Q: The target is the 3-hydroxyacyl-[acyl-carrier-protein] dehydratase FabZ from Planctomycetota: MKSLTQEQIKEQIPHRDPFLWLDEVVEMNETSIHAKKLITDDLDVFRGHYPNFPILPGVLQCEAAFQAGAVLIAQILETGTGEVPVVTRLNNVQFRKMVRPGDTLDIEVELTEQLSNAFFLKGKVSVSGKVTVRLEFACSAANPSA

The starting design is a 77-residue minibinder: EKRYYEFGDFYFAVERFDEGDDYLYKVYYRRKDSEDLPGFSMVMPKKELDWDDAVVEAELFIDYIDAKGIKFDKVDQ

Folding the sequences together gives this model.
């Protein structure tokens, strides 16, 4: 098991503020990752969603899971190929609880199967031990126009 | 109860179920030129959020995922 700081996450995936949805990796191994993100009240999205009742849009919780999955897959991909994981499919999305400023996301993603360049994952996002989102998604390793 | 919407290149429907202190919303959507009908669900507390909030969440989800080119398919289980 190993952990990553946010600076080490940035070495693994291209995402940057304001679209970096991981603060740290608490632990990961070859098939699973547990990352965290503090949802602060100064995120731009809260200006419109909703002005007097801030709630994190559910789809951004999915994005956090996608980025955690990308970090996990990056450990598997061969360095120097230029390949990055790209989300290609999303299934069985269930938003179970709203996320508000002050909440810390616990993002847990597990690689369930790999077939060549295709990766199949399931994700769970929780706040204070209660599930907020469950999802399943697939990624493909691809070279971005290089 | 089920309500239907047309927005740009999409059709979507929102179906609501009573779940005690919460509503469960099931959302089904497709592009107008497609017969794929992917979906997702949302639990919302009755006292804080209503039908209009569910529609906004559905629109945000659909726009975001479509903009990323992510396809919704059958579960691979």
């Amino acid at each position: 098991m190993k952990s990553l700081t946010q600076e080490q996450i940035k070495e693994q995936i291209p995402h940057r503020d304001p679209f970096l949805w991981l603060d740290e990796v608490v632990e990961m191994n070859e098939t699973s990752i547990h990352a965290k993100k503090l949802i602060t009240d100064d995120l731009d999205v809260f200006r419109g969603h909703y002005p007097n009742f801030p709630i994190l849009p559910g789809v951004l919780q999915c994005e956090a899971a996608f980025q955690a999955g990308a970090v996990l897959i990056a450990q598997i991909l061969e360095t120097g190929t230029g390949e990055v994981p790209v989300v290609t499919r999303l299934n069985n999305v269930q938003f179970r609880k709203m996320v508000r400023p002050g909440d810390t996301l616990d993002i847990e993603v597990e690689l369930t199967e790999q077939l060549s360049n295709a990766f199949f994952l399931k994700g769970k996002v929780s706040v204070s031990g209660k599930v907020t989102v469950r999802l399943e998604f697939a990624c493909s390793a691809a070279n971005p126009s290089a | 109860e089920k309500r239907y919407y047309e927005f740009g290149d999409f059709y979507f429907a929102v179906e609501r179920f009573d779940e005690g202190d919460d509503y469960l919303y099931k959302v089904y959507y497709r592009r107008k030129d497609s017969e794929d009908l992917p979906g997702f669900s949302m639990v919302m507390p009755k006292k804080e959020l209503d039908w209009d909030d569910a529609v906004v969440e559905a629109e945000l989800f659909i726009d975001y995922i479509d903009a990323k080119g992510i396809k919704f398919d059958k579960v691979d289980q």

How does it sit on the target?

A: Every structure and outcome here is a computed prediction, with no measurement behind it. The binder's fourth strand, from Phe40 to Val43, pairs with the backbone of target Val93 and Phe95. Its helix sets Glu57 against target His49 and Gly58, and Phe61 among target Val59, Leu90, Val93 and Phe95. The following loop runs along target residues 87 to 91. Binder Glu48, Lys68 and Asp73 form salt bridges with target Arg100, Glu63 and Arg89, respectively.

Q: Taking that as the parent, what comes of leucine in place of both Met42 and Val75?

A: Affinity is expected to stay about the same. Leucine on the strand covers target Phe95 as methionine does, and loop position 75 has no lasting contact either way. Binder Val56 and Leu60 slip off target Tyr50 and His49 at no evident cost.

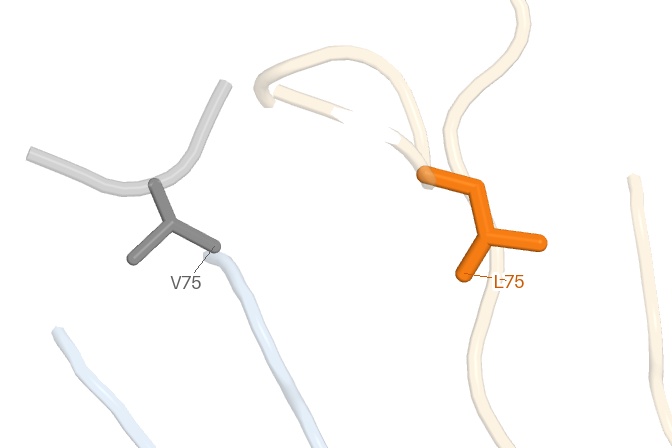
Leucine in place of Val75, with the old binder overlaid on the new pose, the old side chain gray and the new orange; target residues, blue in close-ups, are too distant to appear here. Dashes in these pictures mark polar contacts in a single prediction; only those that persist from model to model count as bonds in the text.

Q: And asparagine in place of Asp53, on the helix?

A: This is predicted to stabilize the complex, and the variant becomes the parent. Aspartate only grazes target Tyr50, whereas asparagine hydrogen-bonds to it, although binder Val56 loses its packing there. A neutral amide may suit the aromatic neighbor better than a carboxylate, which is costly to take out of water.

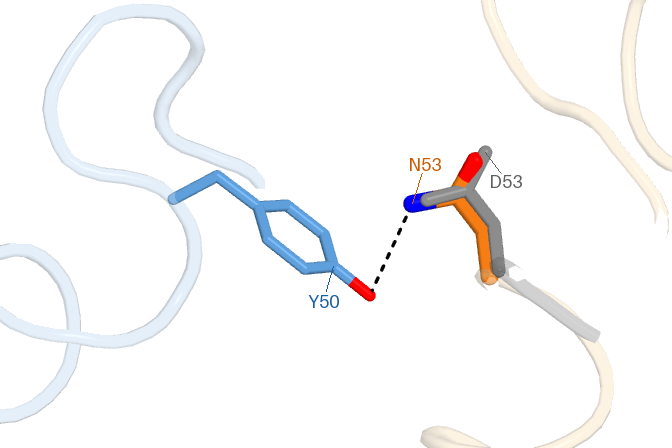
Asparagine in place of Asp53, beside target Tyr50.

Q: What about histidine in place of Asp73?

A: Predicted stability hardly moves, so the parent stays. This loop residue trades its salt bridge with target Arg89 for a backbone hydrogen bond to target Leu90. Binder Phe72 and Val75 also gain packing on target Val93 and Asn91, so gains and losses may cancel.

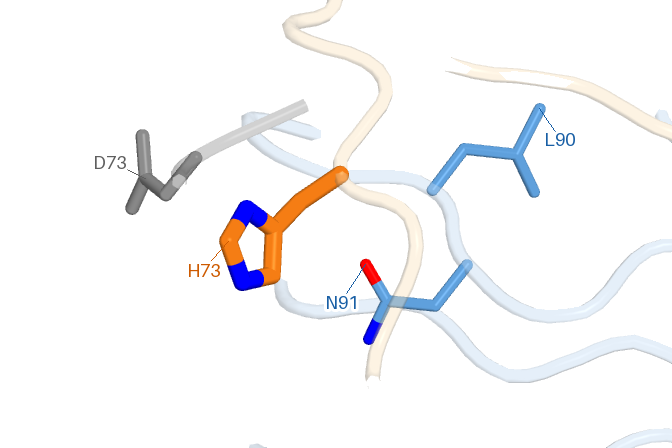
Histidine in place of Asp73, with target Leu90 and Asn91 and the old binder overlaid on the new pose.

Q: Threonine in place of Glu57, together with arginine in place of Lys68?

A: The pair is predicted to destabilize the complex severely. In the parent's helix, Glu57 hydrogen-bonds to target His49 and the backbone of target Gly58, while Lys68 pairs with target Glu63. The variant cannot be placed reliably, so its contacts are unknown, and this result cannot separate the two changes.

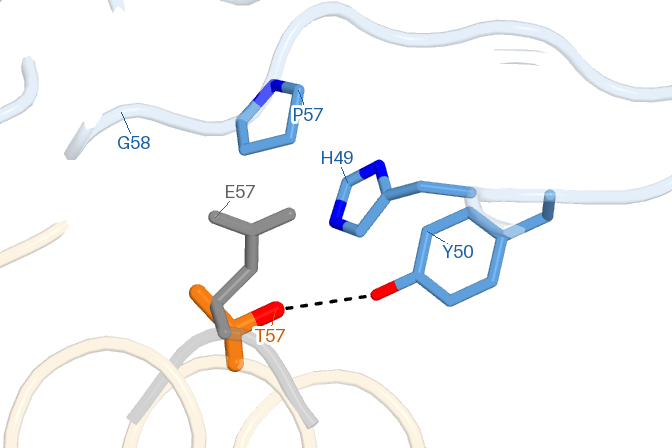
Threonine in place of Glu57, with target His49, Tyr50, Pro57 and Gly58.

Q: How does lysine in place of Glu57 fare?

A: It is expected to reduce affinity sharply. Again no trustworthy pose emerges, now from a single change. Glutamate can accept hydrogen bonds from a histidine and a backbone amide, and the positively charged lysine side chain cannot, which probably matters here.

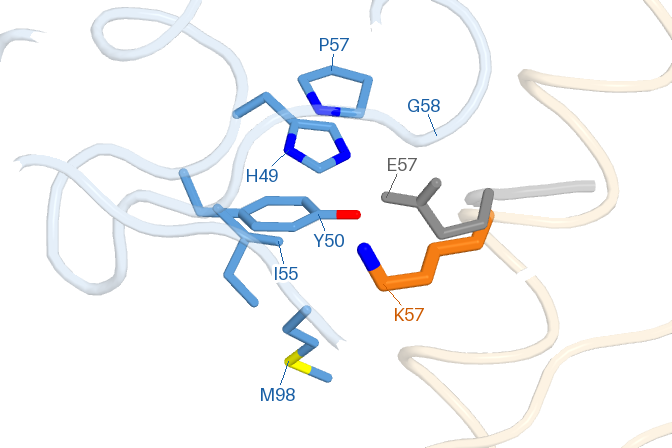
Lysine in place of Glu57, with target His49, Tyr50, Ile55, Pro57, Gly58 and Met98.

Q: What of lysine in place of Glu48, with leucine in place of Val56?

A: Together they are expected to reduce affinity. Loop position 48 loses its salt bridge to target Arg100 and most of its contact with target Phe53. Leucine on the helix does rest against target Tyr50, which valine only brushes, but a positive charge near the arginine plausibly outweighs that.

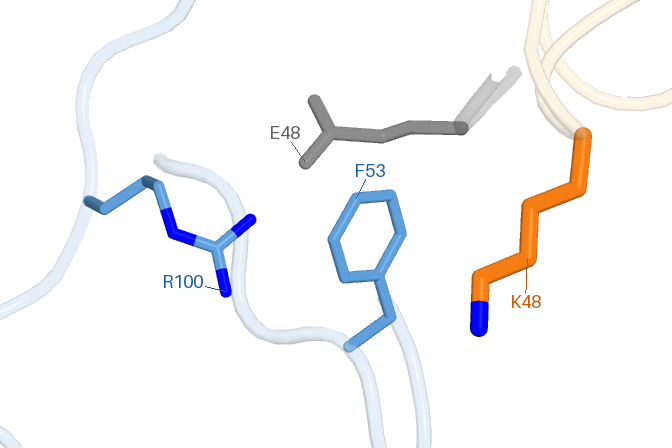
Lysine in place of Glu48, with target Phe53 and Arg100.

Q: Phenylalanine in place of Tyr64, and methionine in place of Phe72?

A: This variant is predicted to stabilize the complex, and both changes carry forward. On the helix, the ring at 64 still lies against target Val59 and Glu63, but gives up its hydrogen bond to that glutamate and its contact with target Leu60. In the loop, methionine keeps target Leu90 and lets go of target Asn91. These contacts do not explain the gain or show which change supplies it.

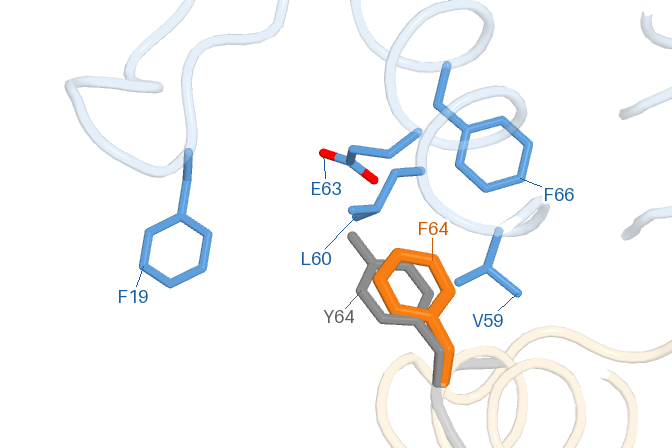
Phenylalanine in place of Tyr64, with target Phe19, Val59, Leu60, Glu63 and Phe66.

Q: What about phenylalanine in place of Tyr29, with lysine in place of Asp76?

A: They are expected to enhance affinity, giving a new parent. Neither position, on the third strand and in the terminal loop respectively, holds a steady contact with the target before or after. Binder Phe64 picks up target Cys62, so the effect may be indirect, but its source is unclear.

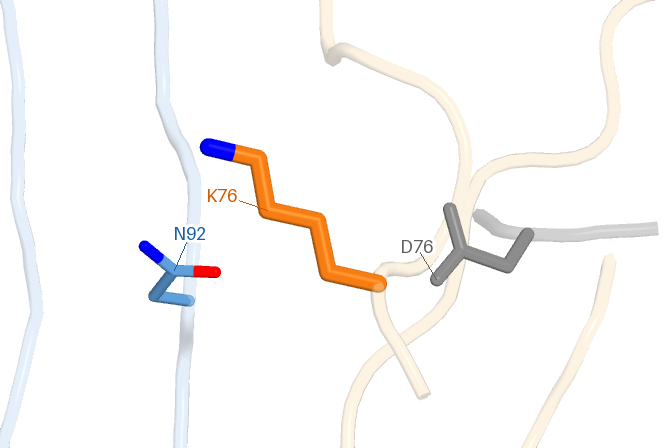
Lysine in place of Asp76, with target Asn92 and the old binder overlaid on the new pose.

Q: Histidine in place of Val56, plus leucine in place of Lys76?

A: No real shift in affinity is predicted, and the parent is kept. Histidine packs against target Tyr50 and hydrogen-bonds to it, where valine scarcely reaches, and position 76 remains free of the target. Added contacts need not bring a net gain.

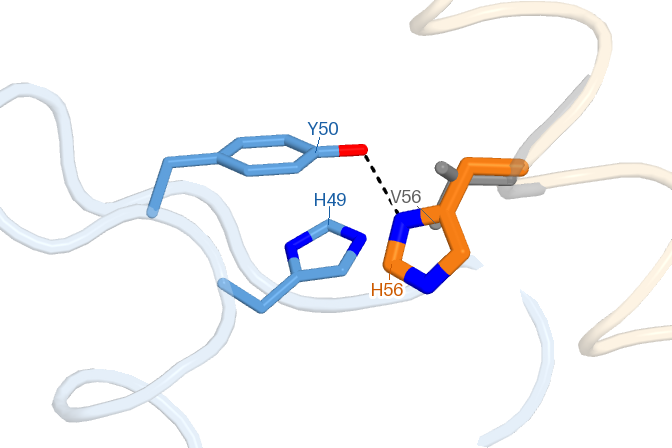
Histidine in place of Val56, with target His49 and Tyr50.

Q: And tyrosine in place of Met42, with methionine in place of Val43?

A: The complex is predicted to be about as stable, so neither is adopted. Tyrosine adds target Met98 to the contact with target Phe95. Methionine keeps valine's backbone pairing with target Phe95 and its packing on target Arg96. Pairing through the backbone may explain the strand's tolerance of these side chains.

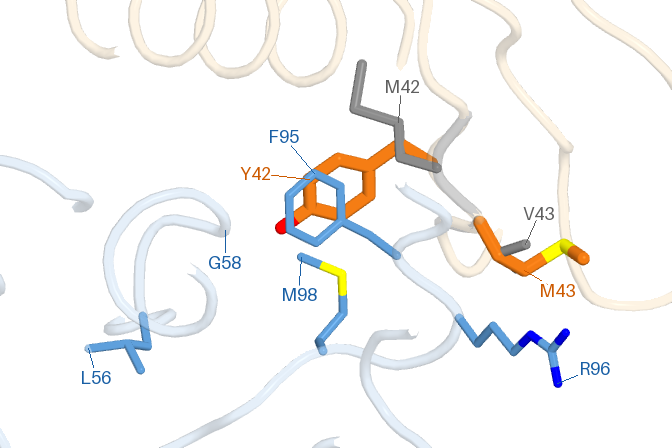
Methionine in place of Val43 and tyrosine in place of Met42, with target Leu56, Gly58, Phe95, Arg96 and Met98.

Q: What happens with aspartate in place of Asn53 and tyrosine in place of Phe64?

A: Restoring these starting residues is predicted to destabilize the complex. Position 53 draws back from target Tyr50. Tyrosine regains the hydrogen bond to target Glu63 and touches target Phe19, but loses target Cys62 and Phe66. Either change could contribute.

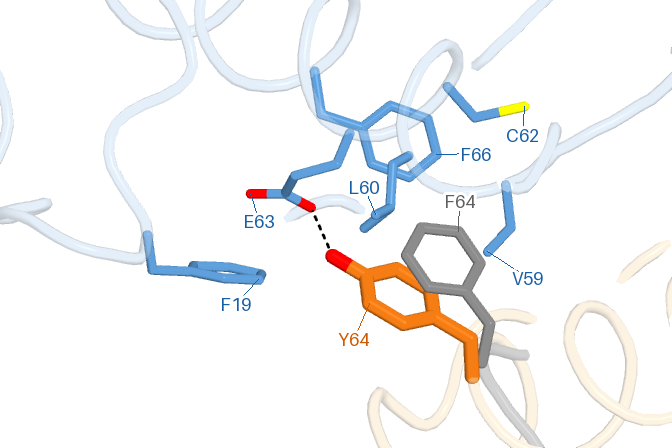
Tyrosine in place of Phe64, with target Phe19, Val59, Leu60, Cys62, Glu63 and Phe66.

Q: Glutamine in place of Glu57, and methionine in place of Lys68?

A: These are expected to reduce affinity greatly. Glutamine hydrogen-bonds to target His49 and Tyr50 but misses the backbone of target Gly58. Methionine loses the salt bridge to target Glu63 and the packing on target Phe66. Binder Glu48 and Phe64 shed contacts too, though binder Ser41 gains a hydrogen bond to target Gln94. Removing the two charges is a likely cause, in unknown shares.

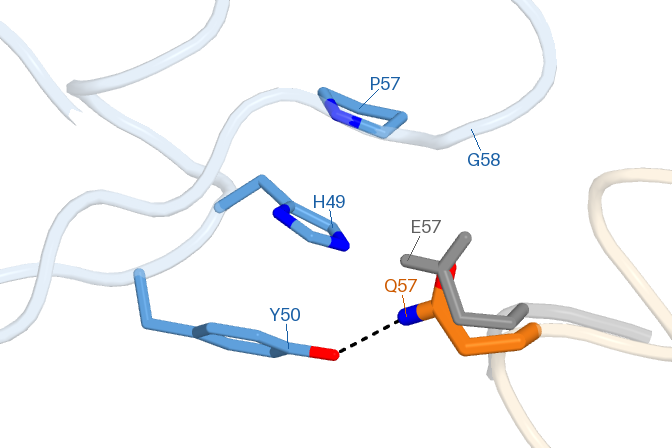
Glutamine in place of Glu57, with target His49, Tyr50, Pro57 and Gly58.

Q: What does aspartate in place of Asn53 do alone?

A: By itself it is predicted to destabilize the complex. Its contact with target Tyr50 fades and binder Leu60 leaves target Pro57, although binder Glu57 gains a hydrogen bond to that tyrosine. This supports a preference for the neutral amide at 53.

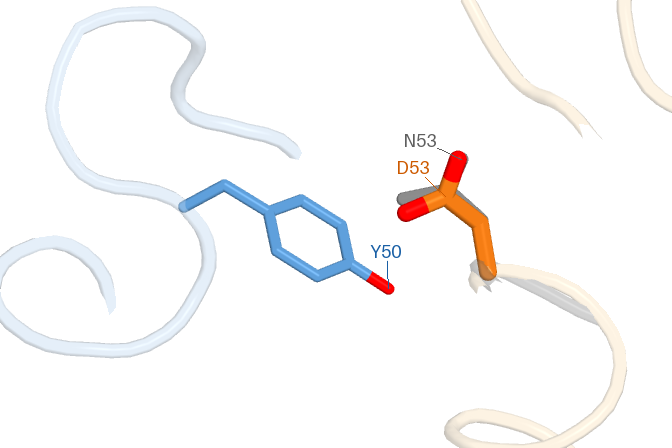
Aspartate in place of Asn53, beside target Tyr50.

Q: And isoleucine in place of Phe64?

A: That change is expected to reduce affinity. The ring spans target Val59, Cys62, Glu63 and Phe66, whereas isoleucine reaches only the valine, which binder Ile65 now also touches. Being hydrophobic seems insufficient here without the ring's reach.

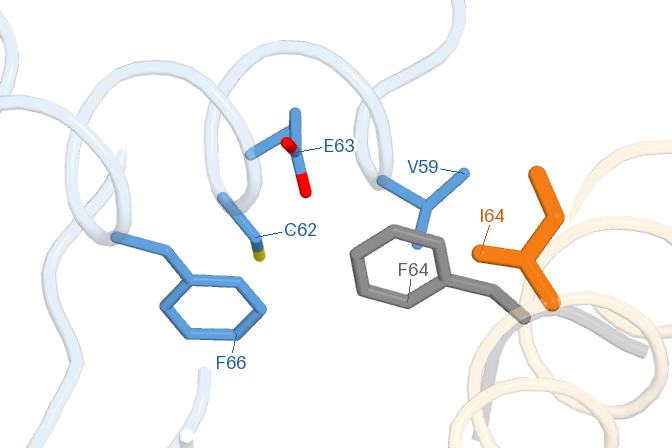
Isoleucine in place of Phe64, with target Val59, Cys62, Glu63 and Phe66.

Q: Serine in place of Asn53, along with lysine in place of Ile65?

A: The variant is predicted to destabilize the complex strongly. The short serine hardly meets target Tyr50, and lysine gives up isoleucine's packing on target Leu90 without finding another partner. A charge probably suits that nonpolar spot poorly, but the two helix changes are not separated.

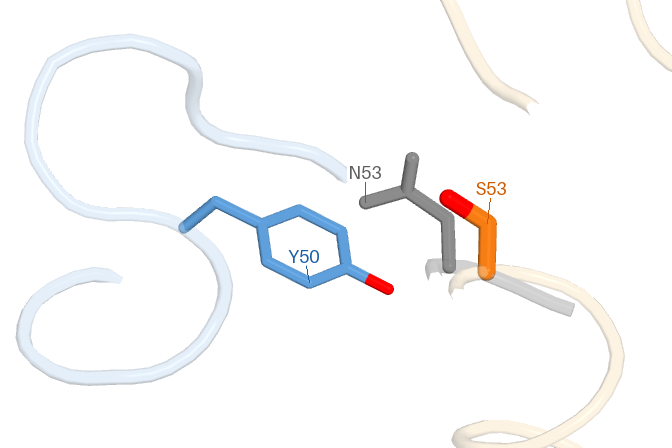
Serine in place of Asn53, beside target Tyr50.

Q: How about aspartate in place of Val43, with leucine in place of Phe61?

A: They are expected to reduce affinity by a wide margin. Aspartate preserves the strand pairing but no longer rests on target Arg96. Leucine keeps target Val59 and loses target Leu90, Val93 and Phe95, while binder Phe64 and Ile65 also lose packing. An underfilled hydrophobic patch is a plausible reason, though the aspartate may share the blame.

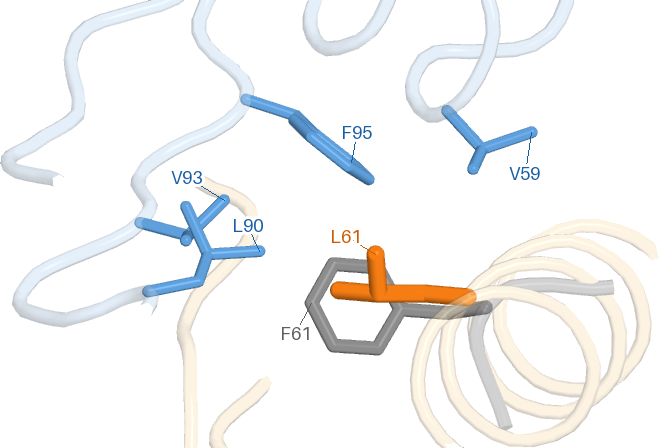
Leucine in place of Phe61, with target Val59, Leu90, Val93 and Phe95.

Q: Serine in place of Asp63?

A: Predicted affinity is essentially unchanged, and the parent stands. Neither residue at this helix position engages the target. Binder Asn53 loses its packing on target Tyr50, so that contact alone may not explain asparagine's advantage.

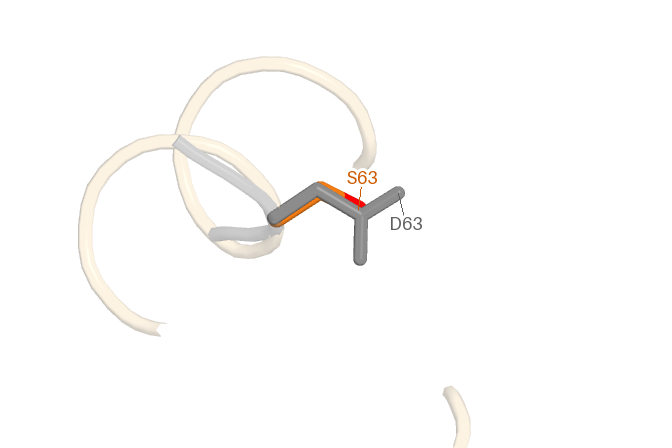
Serine in place of Asp63, with no target residue near enough to draw.

Q: What comes of tryptophan in place of Glu48 and glutamine in place of Asp73?

A: These loop changes are predicted to destabilize the complex. Tryptophan still lies on target Phe53, and glutamine keeps the packing and backbone hydrogen bond with target Asn91. However, another hydrogen bond to that asparagine disappears, as do the salt bridges to target Arg100 and Arg89. New hydrogen bonds from binder Asn53 and Glu57 to target Tyr50 apparently fail to compensate.

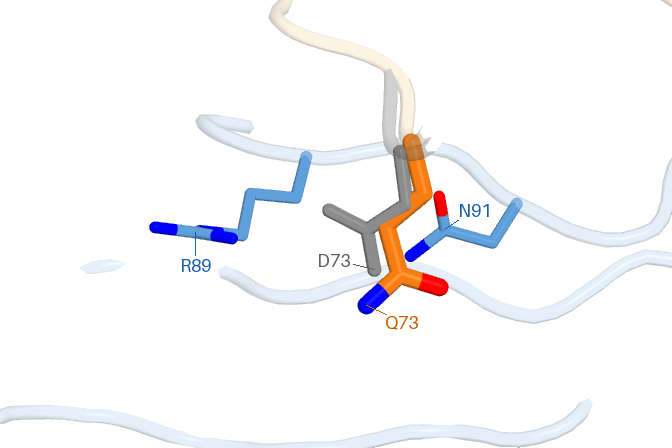
Glutamine in place of Asp73, with target Arg89 and Asn91.

Q: Leucine in place of Met72, with arginine in place of Lys76?

A: The combination is expected to reduce affinity. Methionine settles against target Leu90, while the branched leucine only skims target Leu90 and Asn91. Position 76 has no stable contact in either form. Looser packing at 72 is the visible difference, though not a proven cause.

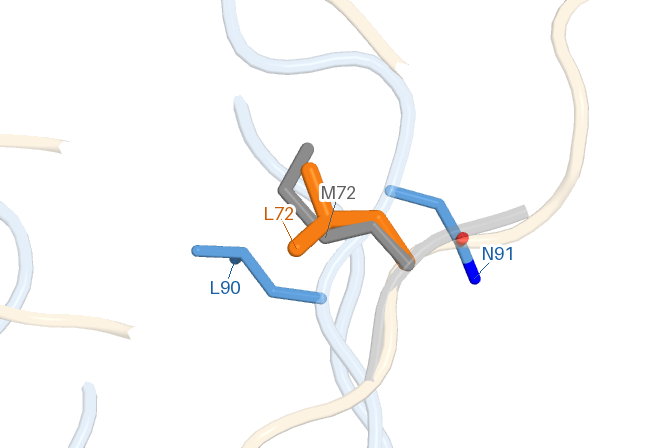
Leucine in place of Met72, with target Leu90 and Asn91.

Q: Which design comes out best overall?

A: It is the current parent: EKRYYEFGDFYFAVERFDEGDDYLYKVYFRRKDSEDLPGFSMVMPKKELDWDNAVVEAELFIDFIDAKGIKMDKVKQ

It carries phenylalanine in place of Tyr29, asparagine in place of Asp53, phenylalanine in place of Tyr64, methionine in place of Phe72 and lysine in place of Asp76. Together they are expected to enhance affinity greatly over the start, and the interface is predicted with confidence.

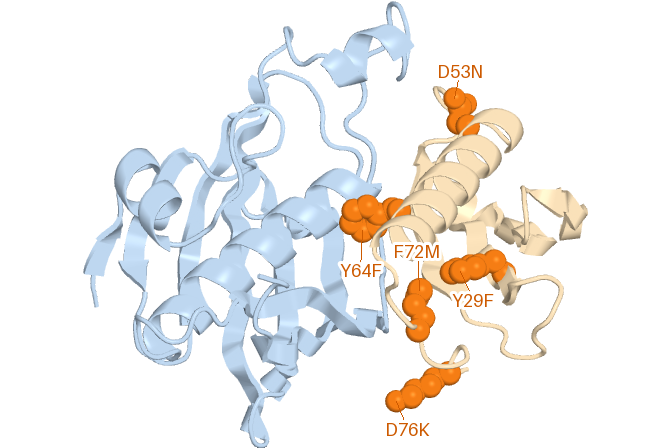
The whole final complex, with the target pale blue, the binder pale orange and the side chains that differ from the start as orange spheres.

Q: So what does this target want from a binder?

A: The predictions favor backbone pairing with target Val93 and Phe95 on one side and target Thr88 and Leu90 on the other. On the binder's helix, they favor Glu57 bonding to target His49 and Gly58, a neutral Asn53 by target Tyr50, and an aromatic ring at 64, each supported by a single change.

Paired changes suggest, less directly, keeping binder Phe61, Ile65 and Met72 as hydrophobic cover around target Leu90. They also point to acids at binder positions 48 and 73 facing the target's arginines, and lysine at 68 facing target Glu63. Binder positions 42, 63 and 75 appear more forgiving.

The changes to avoid, by these predictions, are replacing Glu57, stripping or reversing the paired charges without compensating contacts, and shrinking or charging the helix's hydrophobic face.